# Editing a nanobody against a YceI-like protein

The target is a lipid/polyisoprenoid-binding YceI-like domain-containing protein from Polyangiaceae: MSELHLDPNASRLTIHTRAVGMLARLAHDLEITASELRGRARLDGESWTAELEVPVAKLSVAGVLRGDRVDPDALSAGDRGDIERRLRGEVLAGTEIVAVRASGAARDRAEVRVQVASGSASLVARLSSRDRGDGAIGVTGTCQLSMAALGVREVKGPLGAFKVRDELDVLFDLTLRPAS

The starting binder is a nanobody (VHH): EVQLVESGGGVVQPGGSLRLSCAASGFTINRYAMYWYRQAAGIERELIAAITGRGKTDYVDSVKGRFTISRDNSENTMYLQMNSLRAEDTGLYYCARDEVASRVGIGSVNDSVSWGQGTLVTVSS

The predicted pose of the binder on its target:
Amino acid sequence: MSELHLDPNASRLTIHTRAVGMLARLAHDLEITASELRGRARLDGESWTAELEVPVAKLSVAGVLRGDRVDPDALSAGDRGDIERRLRGEVLAGTEIVAVRASGAARDRAEVRVQVASGSASLVARLSSRDRGDGAIGVTGTCQLSMAALGVREVKGPLGAFKVRDELDVLFDLTLRPAS
Amino acid sequence: EVQLVESGGGVVQPGGSLRLSCAASGFTINRYAMYWYRQAAGIERELIAAITGRGKTDYVDSVKGRFTISRDNSENTMYLQMNSLRAEDTGLYYCARDEVASRVGIGSVNDSVSWGQGTLVTVSS
Repeated sequence: MSELHLDPNASRLTIHTRAVGMLARLAHDLEITASELRGRARLDGESWTAELEVPVAKLSVAGVLRGDRVDPDALSAGDRGDIERRLRGEVLAGTEIVAVRASGAARDRAEVRVQVASGSASLVARLSSRDRGDGAIGVTGTCQLSMAALGVREVKGPLGAFKVRDELDVLFDLTLRPAS
Repeated sequence: EVQLVESGGGVVQPGGSLRLSCAASGFTINRYAMYWYRQAAGIERELIAAITGRGKTDYVDSVKGRFTISRDNSENTMYLQMNSLRAEDTGLYYCARDEVASRVGIGSVNDSVSWGQGTLVTVSS
């Protein structure tokens, strides 16, 4: 049985939001990044469990999505601040930490439960893992997370002129290091 | 107190023009996304045009090229210039403000906007 800890300085977690609807051009597709992640994993043969904490105060807008790219200059610091305040104060109101629990019987698949103040959602993620030297393990993957499944209210323009797509894309590239 | 007062509606022949005004008080118009909606008989209220706090505009296809949204920040007033009017443009026109201050068009988890009382546009031959 091995215990590993997430290295927040060598890990990334990003969230992509998409605008949909009749006048979606007035809204932005966004990349949101999470910093100061905390996590640990325990390995027991092929089976494993993991916990990840995502501080809501450390979610920030990296920029506007344009195809494959993030345009960090499309929004001013004031614009980013306005979006972040809405994210923390309205969308995730009452949540200080997004709690993630994951487990698997193999290293290429995770059963994931995400918990916020308004509720919880379960999903399955496919993972790729690889050695990163010195006993560290890199884990990459993507998944989709439903805001409705979490009990998060729909984010929309007036009378539904545009909406944030319910399923968010979550992208992660995590480094886990032995507990020494 | 937030108030929005529409004016400029009236009766016009097809092909004619009208300019609608939305006078705002209680807030600074360029700090919010602002919208024009219309409601024809038997139809739900529909969005037709929007302007963000930064001045970016967009229009639904049925009015694009014919209608122009604009604003005058010194008069705290939004406008809708309507050209080449058609019978199907007949309806009650409302301006609306997003409840959340934003210089960029972003959504809200709340389904509230501030509405004006509407101004009637009738296009008839």

The target site combines nonpolar residues (Leu23, Leu26, Ile83, Val91, Pro158, Leu159) with charged ones (Arg25, Asp79, Arg86, Glu90, Arg153, Lys156), spread over helices and loops. The nanobody meets it with its framework and its three binding loops, CDR1, CDR2 and CDR3. Numbering is sequential along each chain and follows no antibody scheme. Every structure and outcome here is computed, a plausible estimate that has not been measured.

## V104I/V113Y

Q: What do V104I and V113Y, both in CDR3, do to the starting design?

A: Predicted affinity rises. Binder Ile104 keeps valine's contacts with target His28, Leu75 and Asp79 and also reaches Ile83. Binder Tyr113 still lies against target Pro158, adding contact with Gly157 and a hydrogen bond to the Lys156 backbone. Either larger side chain may help by filling spare room. This variant becomes the working design.

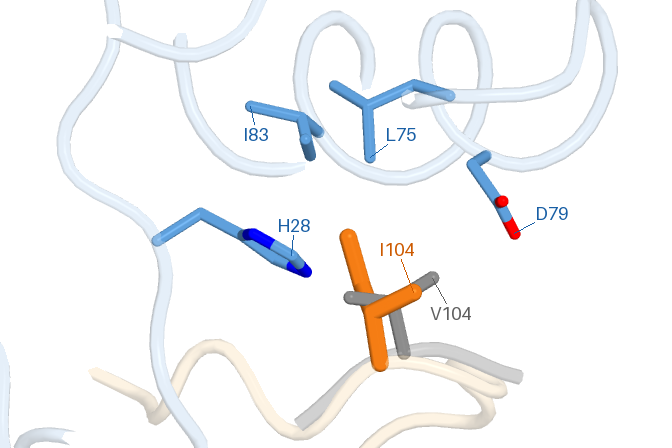
V104I beside target His28, Leu75, Asp79 and Ile83, with the old side chain gray, the new one orange and target residues blue. Each close-up shows one of several predicted models, with close polar atoms joined by dashes; the discussion ignores those that don't recur across predictions.

## I106W/N110W

Q: What happens when I106W/N110W puts two tryptophans into CDR3?

A: Computed binding goes down sharply, and neither edit is kept. Binder Ile106 normally rests on target Ile83 and Arg86, while binder Asn110 hydrogen-bonds to target Arg153. The variant cannot be placed reliably, so its contacts are unknown, but one or both rings may be too bulky.

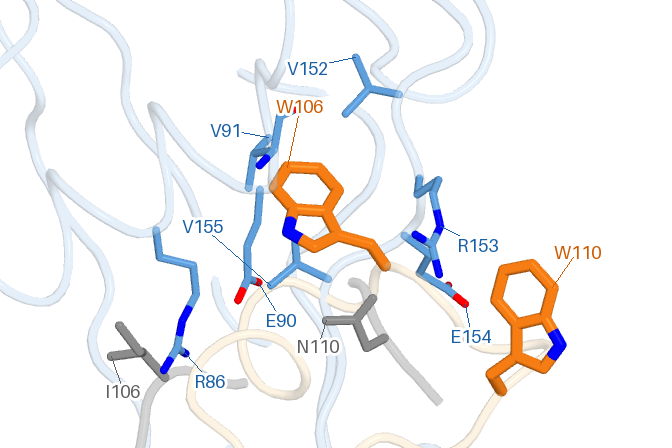
I106W/N110W laid onto the earlier design's pose, near target Arg86, Glu90, Val91 and Arg153.

## Y35K/D111S

Q: How does the binder respond to Y35K in CDR1 with D111S in CDR3?

A: Predicted affinity falls steeply, so the working design stands. Its Tyr35 contacts target Pro158 and Phe162, and its Asp111 forms a salt bridge with target Lys156. The variant's binding geometry is uncertain. Lysine would bring charge to a nonpolar patch and serine cannot form the salt bridge, so either could be costly.

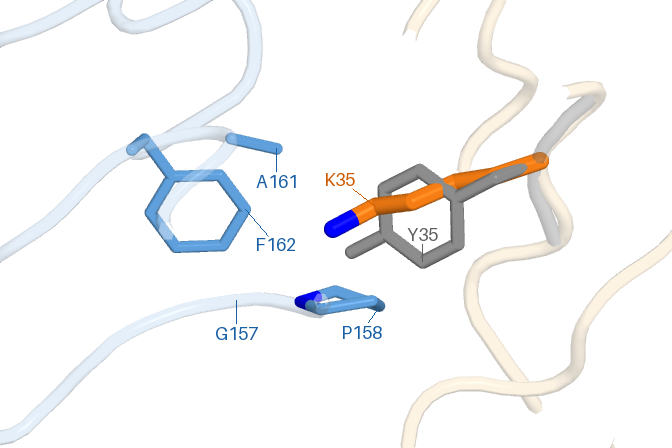
Y35K overlaid on the earlier design's pose, with target Gly157, Pro158, Ala161 and Phe162.

## G107P

Q: What does G107P do on its own in CDR3?

A: Computed binding goes down, and glycine stays. Binder Pro107 preserves the backbone hydrogen bond to target Arg86 and adds contacts with Val155, Lys156 and Phe162. Its neighbours gain contacts too, but binder Leu47 and Thr52 lose touch with target Met22 and Leu26, respectively. Proline's rigid ring may reshape the loop at a cost to the wider fit.

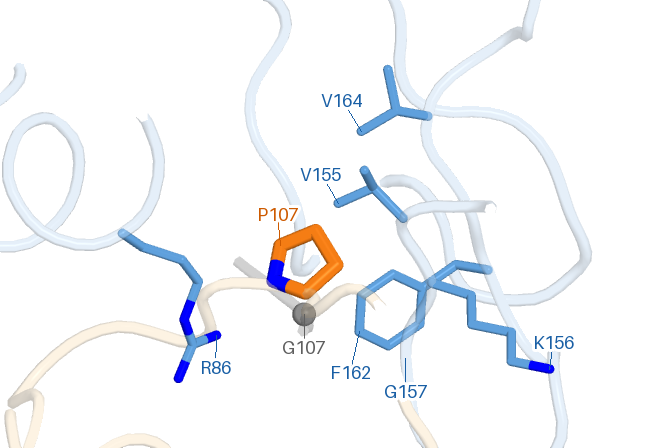
G107P among target Arg86, Val155, Lys156 and Phe162.

## Y35H/Y59R

Q: What follows from Y35H in CDR1 with Y59R in CDR2?

A: Predicted affinity falls a long way, and both tyrosines are retained. Binder Tyr35 sits against target Pro158 and Phe162, whereas binder Tyr59 only grazes target Leu23. No trustworthy arrangement emerges for the variant. The smaller, more polar histidine may cover the nonpolar patch poorly, though arginine's added charge could also matter.

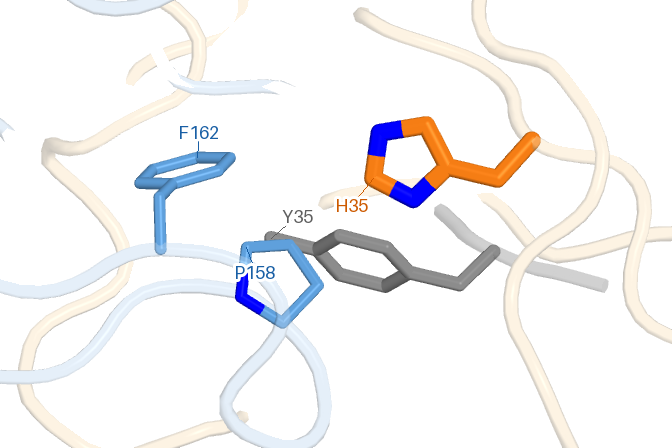
Y35H next to target Pro158 and Phe162.

## D58E/V109E

Q: How do two glutamates fare, D58E in CDR2 and V109E in CDR3?

A: Computed binding goes far down, and the pair is discarded. Binder Asp58 lies against target Leu23 and Leu26 and forms a salt bridge with Arg25. Binder Val109 nestles among target Glu90, Val91, Arg153 and Val155. The new contacts are unresolved, but the longer Glu58 could misplace its charge, and Glu109 could be repelled by target Glu90.

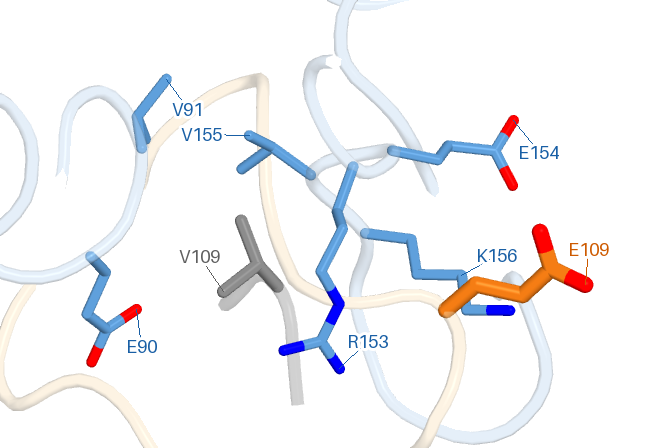
V109E laid onto the earlier design's pose, near target Glu90, Val91, Arg153 and Val155.

## G107F/S108E

Q: What about the adjacent CDR3 edits G107F/S108E?

A: There is a large fall in predicted affinity, so neither goes forward. In the working design, Gly107 makes a backbone hydrogen bond to target Arg86, and binder Ser108 hydrogen-bonds to target Glu90 and pairs backbone to backbone with Lys156. The variant has no dependable placement. Phenylalanine may crowd this close approach, and glutamate would put a negative charge beside target Glu90.

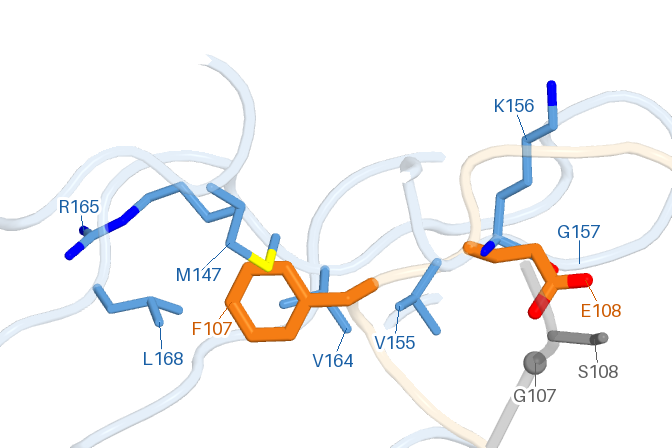
G107F/S108E overlaid on the earlier design's pose, with target Val155, Lys156, Gly157 and Val164.

## V100K/V109S

Q: What comes of replacing two CDR3 valines through V100K/V109S?

A: Computed binding goes down heavily, and both valines remain. Binder Val100 leans on target Arg86, where lysine would face a like charge. Serine at binder position 109 would offer less nonpolar surface to target Val91 and Val155. Both explanations are tentative, since the variant's position on the target is unclear.

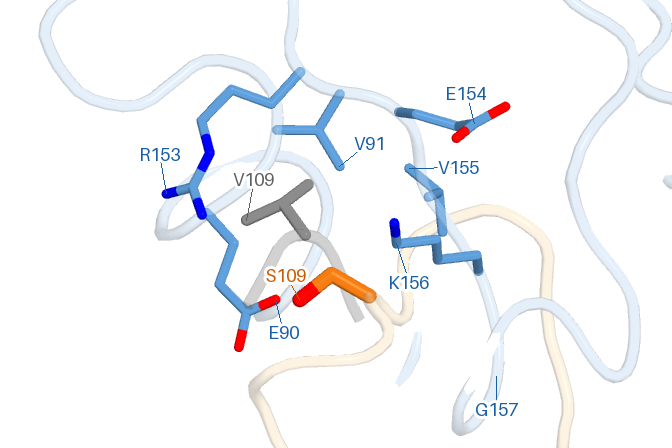
V109S laid onto the earlier design's pose, beside target Glu90, Val91, Arg153 and Val155.

## R54Y/V109G

Q: What is the effect of R54Y in CDR2 with V109G in CDR3?

A: Predicted affinity falls, and the variant is set aside. Binder Tyr54 trades arginine's salt bridge with target Asp79 for a hydrogen bond and packing there. Binder Gly109 loses valine's packing and only skims target Arg86 and Glu90. The nanobody shifts, separating its framework Tyr37 from target Pro158 and its Arg45 from target Leu159. Losing the valine may remove an anchor.

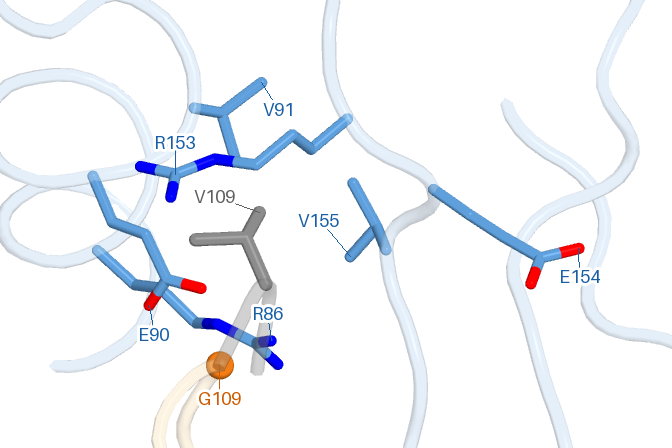
V109G with target Arg86, Glu90, Val91, Arg153 and Val155.

## R54Y/G105A

Q: What is the effect of R54Y with G105A in CDR3?

A: Computed binding goes up, and both edits join the working design. Binder Tyr54 again hydrogen-bonds to target Asp79 and lies against it. Binder Ala105 settles its methyl group on target Leu26 and Phe162, which glycine hardly reaches, and binder Ser102 and Ile106 gain contact with target Asp82. Neither edit is tested alone, but the result suggests that Gly109 is the liability in the previous variant.

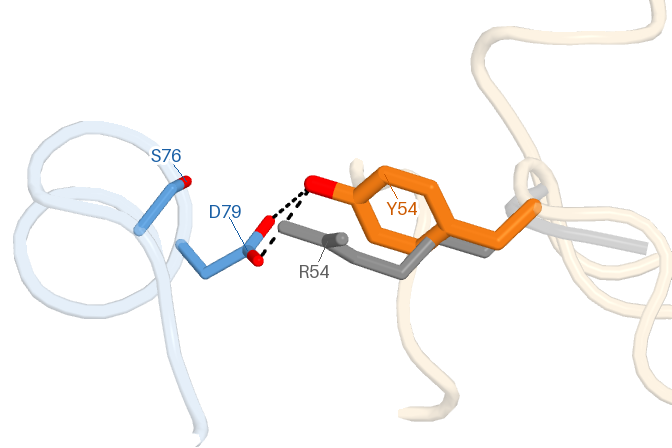
R54Y beside target Ser76 and Asp79.

## D111P

Q: How does D111P in CDR3 compare with the working design?

A: Predicted affinity is about the same, and aspartate is kept. Binder Pro111 rests against target Lys156 in place of the salt bridge. Binder Tyr113 loses its hydrogen bond to target Lys156 and its contact with Gly157, while binder Tyr37 loses its packing against target Pro158. These interactions may contribute little, or proline may compensate by stiffening the loop.

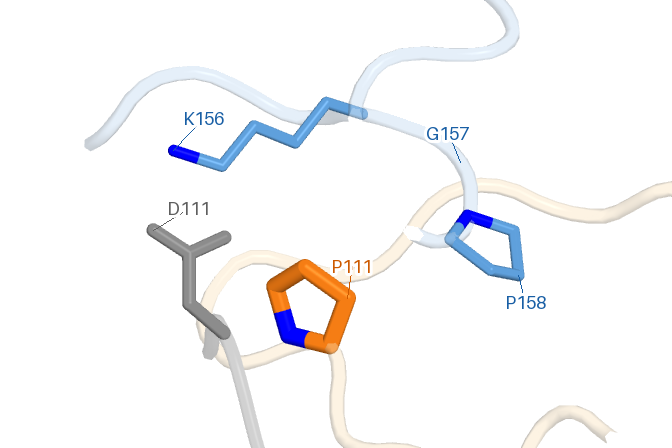
D111P near target Lys156, Gly157 and Pro158.

## Y59F

Q: What happens when Y59F removes a hydroxyl from CDR2?

A: Computed binding holds roughly steady, and the edit is not adopted. Either ring at binder position 59 only brushes target Leu23, so the hydroxyl appears to add little.

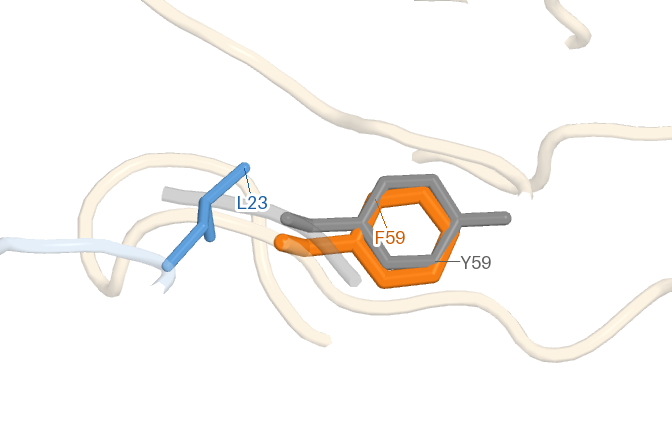
Y59F next to target Leu23.

## Y35H/S108L

Q: Where does Y35H lead when paired with S108L in CDR3?

A: Predicted affinity falls sharply, leaving the working design as it is. No reliable complex is obtained. Histidine alters the ring that meets target Pro158, and leucine lacks the hydroxyl that binder Ser108 can offer target Glu90. All three variants replacing binder Tyr35 fare badly, which suggests it matters, though each carries a second edit.

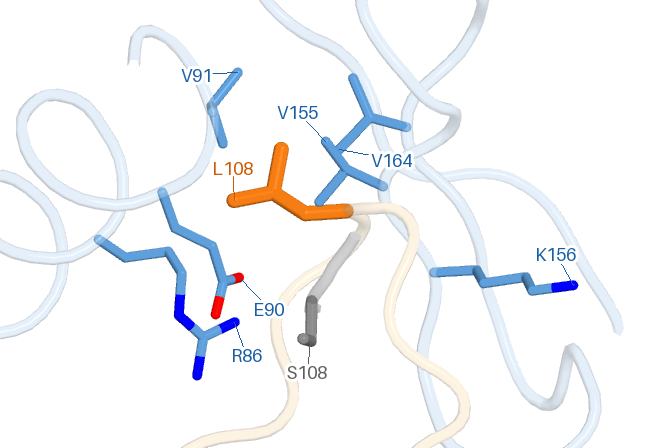
S108L overlaid on the earlier design's pose, among target Arg86, Glu90, Val155 and Lys156.

## A33M

Q: What does A33M do in CDR1?

A: Predicted affinity rises, and Met33 enters the working design. Binder Ala33 has no consistent contact with the target, and methionine only just reaches target Leu26. Elsewhere, binder Ala105 gains contact with target Ala27, while binder Ser102 and Ile104 part from target Asp82 and Leu75, respectively. These small changes do not clearly explain the gain.

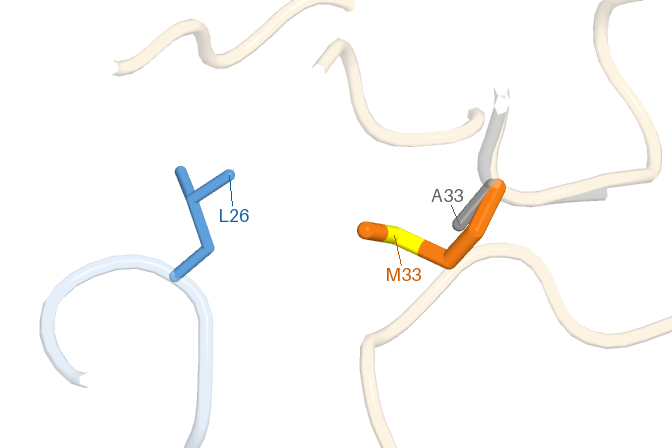
A33M near target Leu26.

## A50K/A101K

Q: How do two lysines fare, A50K in CDR2 and A101K in CDR3?

A: Computed binding goes down steeply, and both alanines stay. Binder Ala50 makes faint contact with target Leu23 and Leu26, as binder Ala101 does with target Asp82 and Arg86. The variant's contacts cannot be assigned. A long, charged side chain may suit the leucines poorly or be repelled by Arg86.

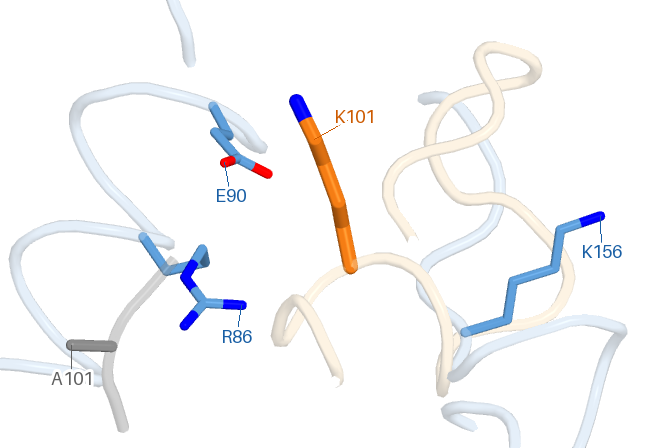
A101K laid onto the earlier design's pose, with target Arg86, Glu90 and Lys156.

## V109P/Y113V

Q: What results from V109P/Y113V, which restores the starting residue at CDR3 position 113?

A: Predicted affinity barely moves, and the pair is not carried forward. Binder Pro109 keeps valine's packing on target Glu90, Val91 and Arg153 but loses the backbone hydrogen bonds to Glu90 and Arg153. Binder Val113 touches only target Pro158, giving up tyrosine's links to Lys156 and Gly157. This hints that Ile104 supplies much of the first variant's gain, although the two edits here could offset each other.

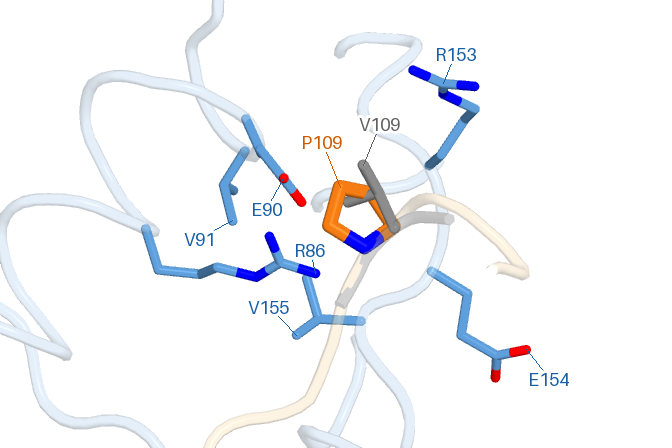
V109P among target Glu90, Val91, Arg153 and Val155.

## V104I/V113Y/R54Y/G105A/A33M

The best design overall carries these five edits, and its predicted affinity is far above that of the start, with a confidently modelled interface.

Its sequence is: EVQLVESGGGVVQPGGSLRLSCAASGFTINRYMMYWYRQAAGIERELIAAITGYGKTDYVDSVKGRFTISRDNSENTMYLQMNSLRAEDTGLYYCARDEVASRIAIGSVNDSYSWGQGTLVTVSS

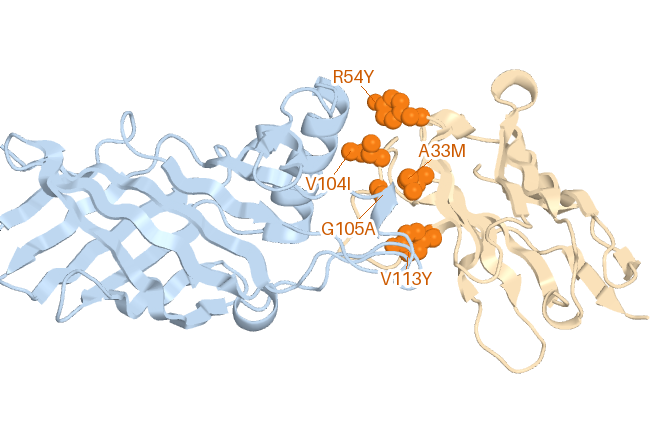
The whole final complex, with the target pale blue, the binder pale orange and side chains that differ from the start as orange spheres.

## What this target wants from a binder

The predictions favor a closely fitted CDR3 with modest additions of nonpolar bulk. Binder Ile104 and Ile106 cover target Ile83, and binder Ala105 meets target Ala27 and Phe162. Binder Gly107, Ser108 and Asn110 supply hydrogen bonds to target Arg86, Glu90 and Arg153, respectively. Binder position 109 appears to need a compact nonpolar side chain, such as valine or proline, against target Val91.

Around that core, the favored binder sets aromatic Tyr35, Tyr37 and Trp115 on the target's Pro158 and Leu159 patch. It offers Tyr54 to target Asp79 and its acidic Asp58 to target Arg25, and it carries methionine at position 33. Binder positions 59, 111 and 113 tolerate at least some change.

The predictions disfavor proline at binder position 107. Paired edits, which leave the blame less certain, also argue against replacing Tyr35, putting bulky residues at 106 to 108 or 110, using glycine, serine or glutamate at 109, and adding lysine near the target's nonpolar patches or its Arg86.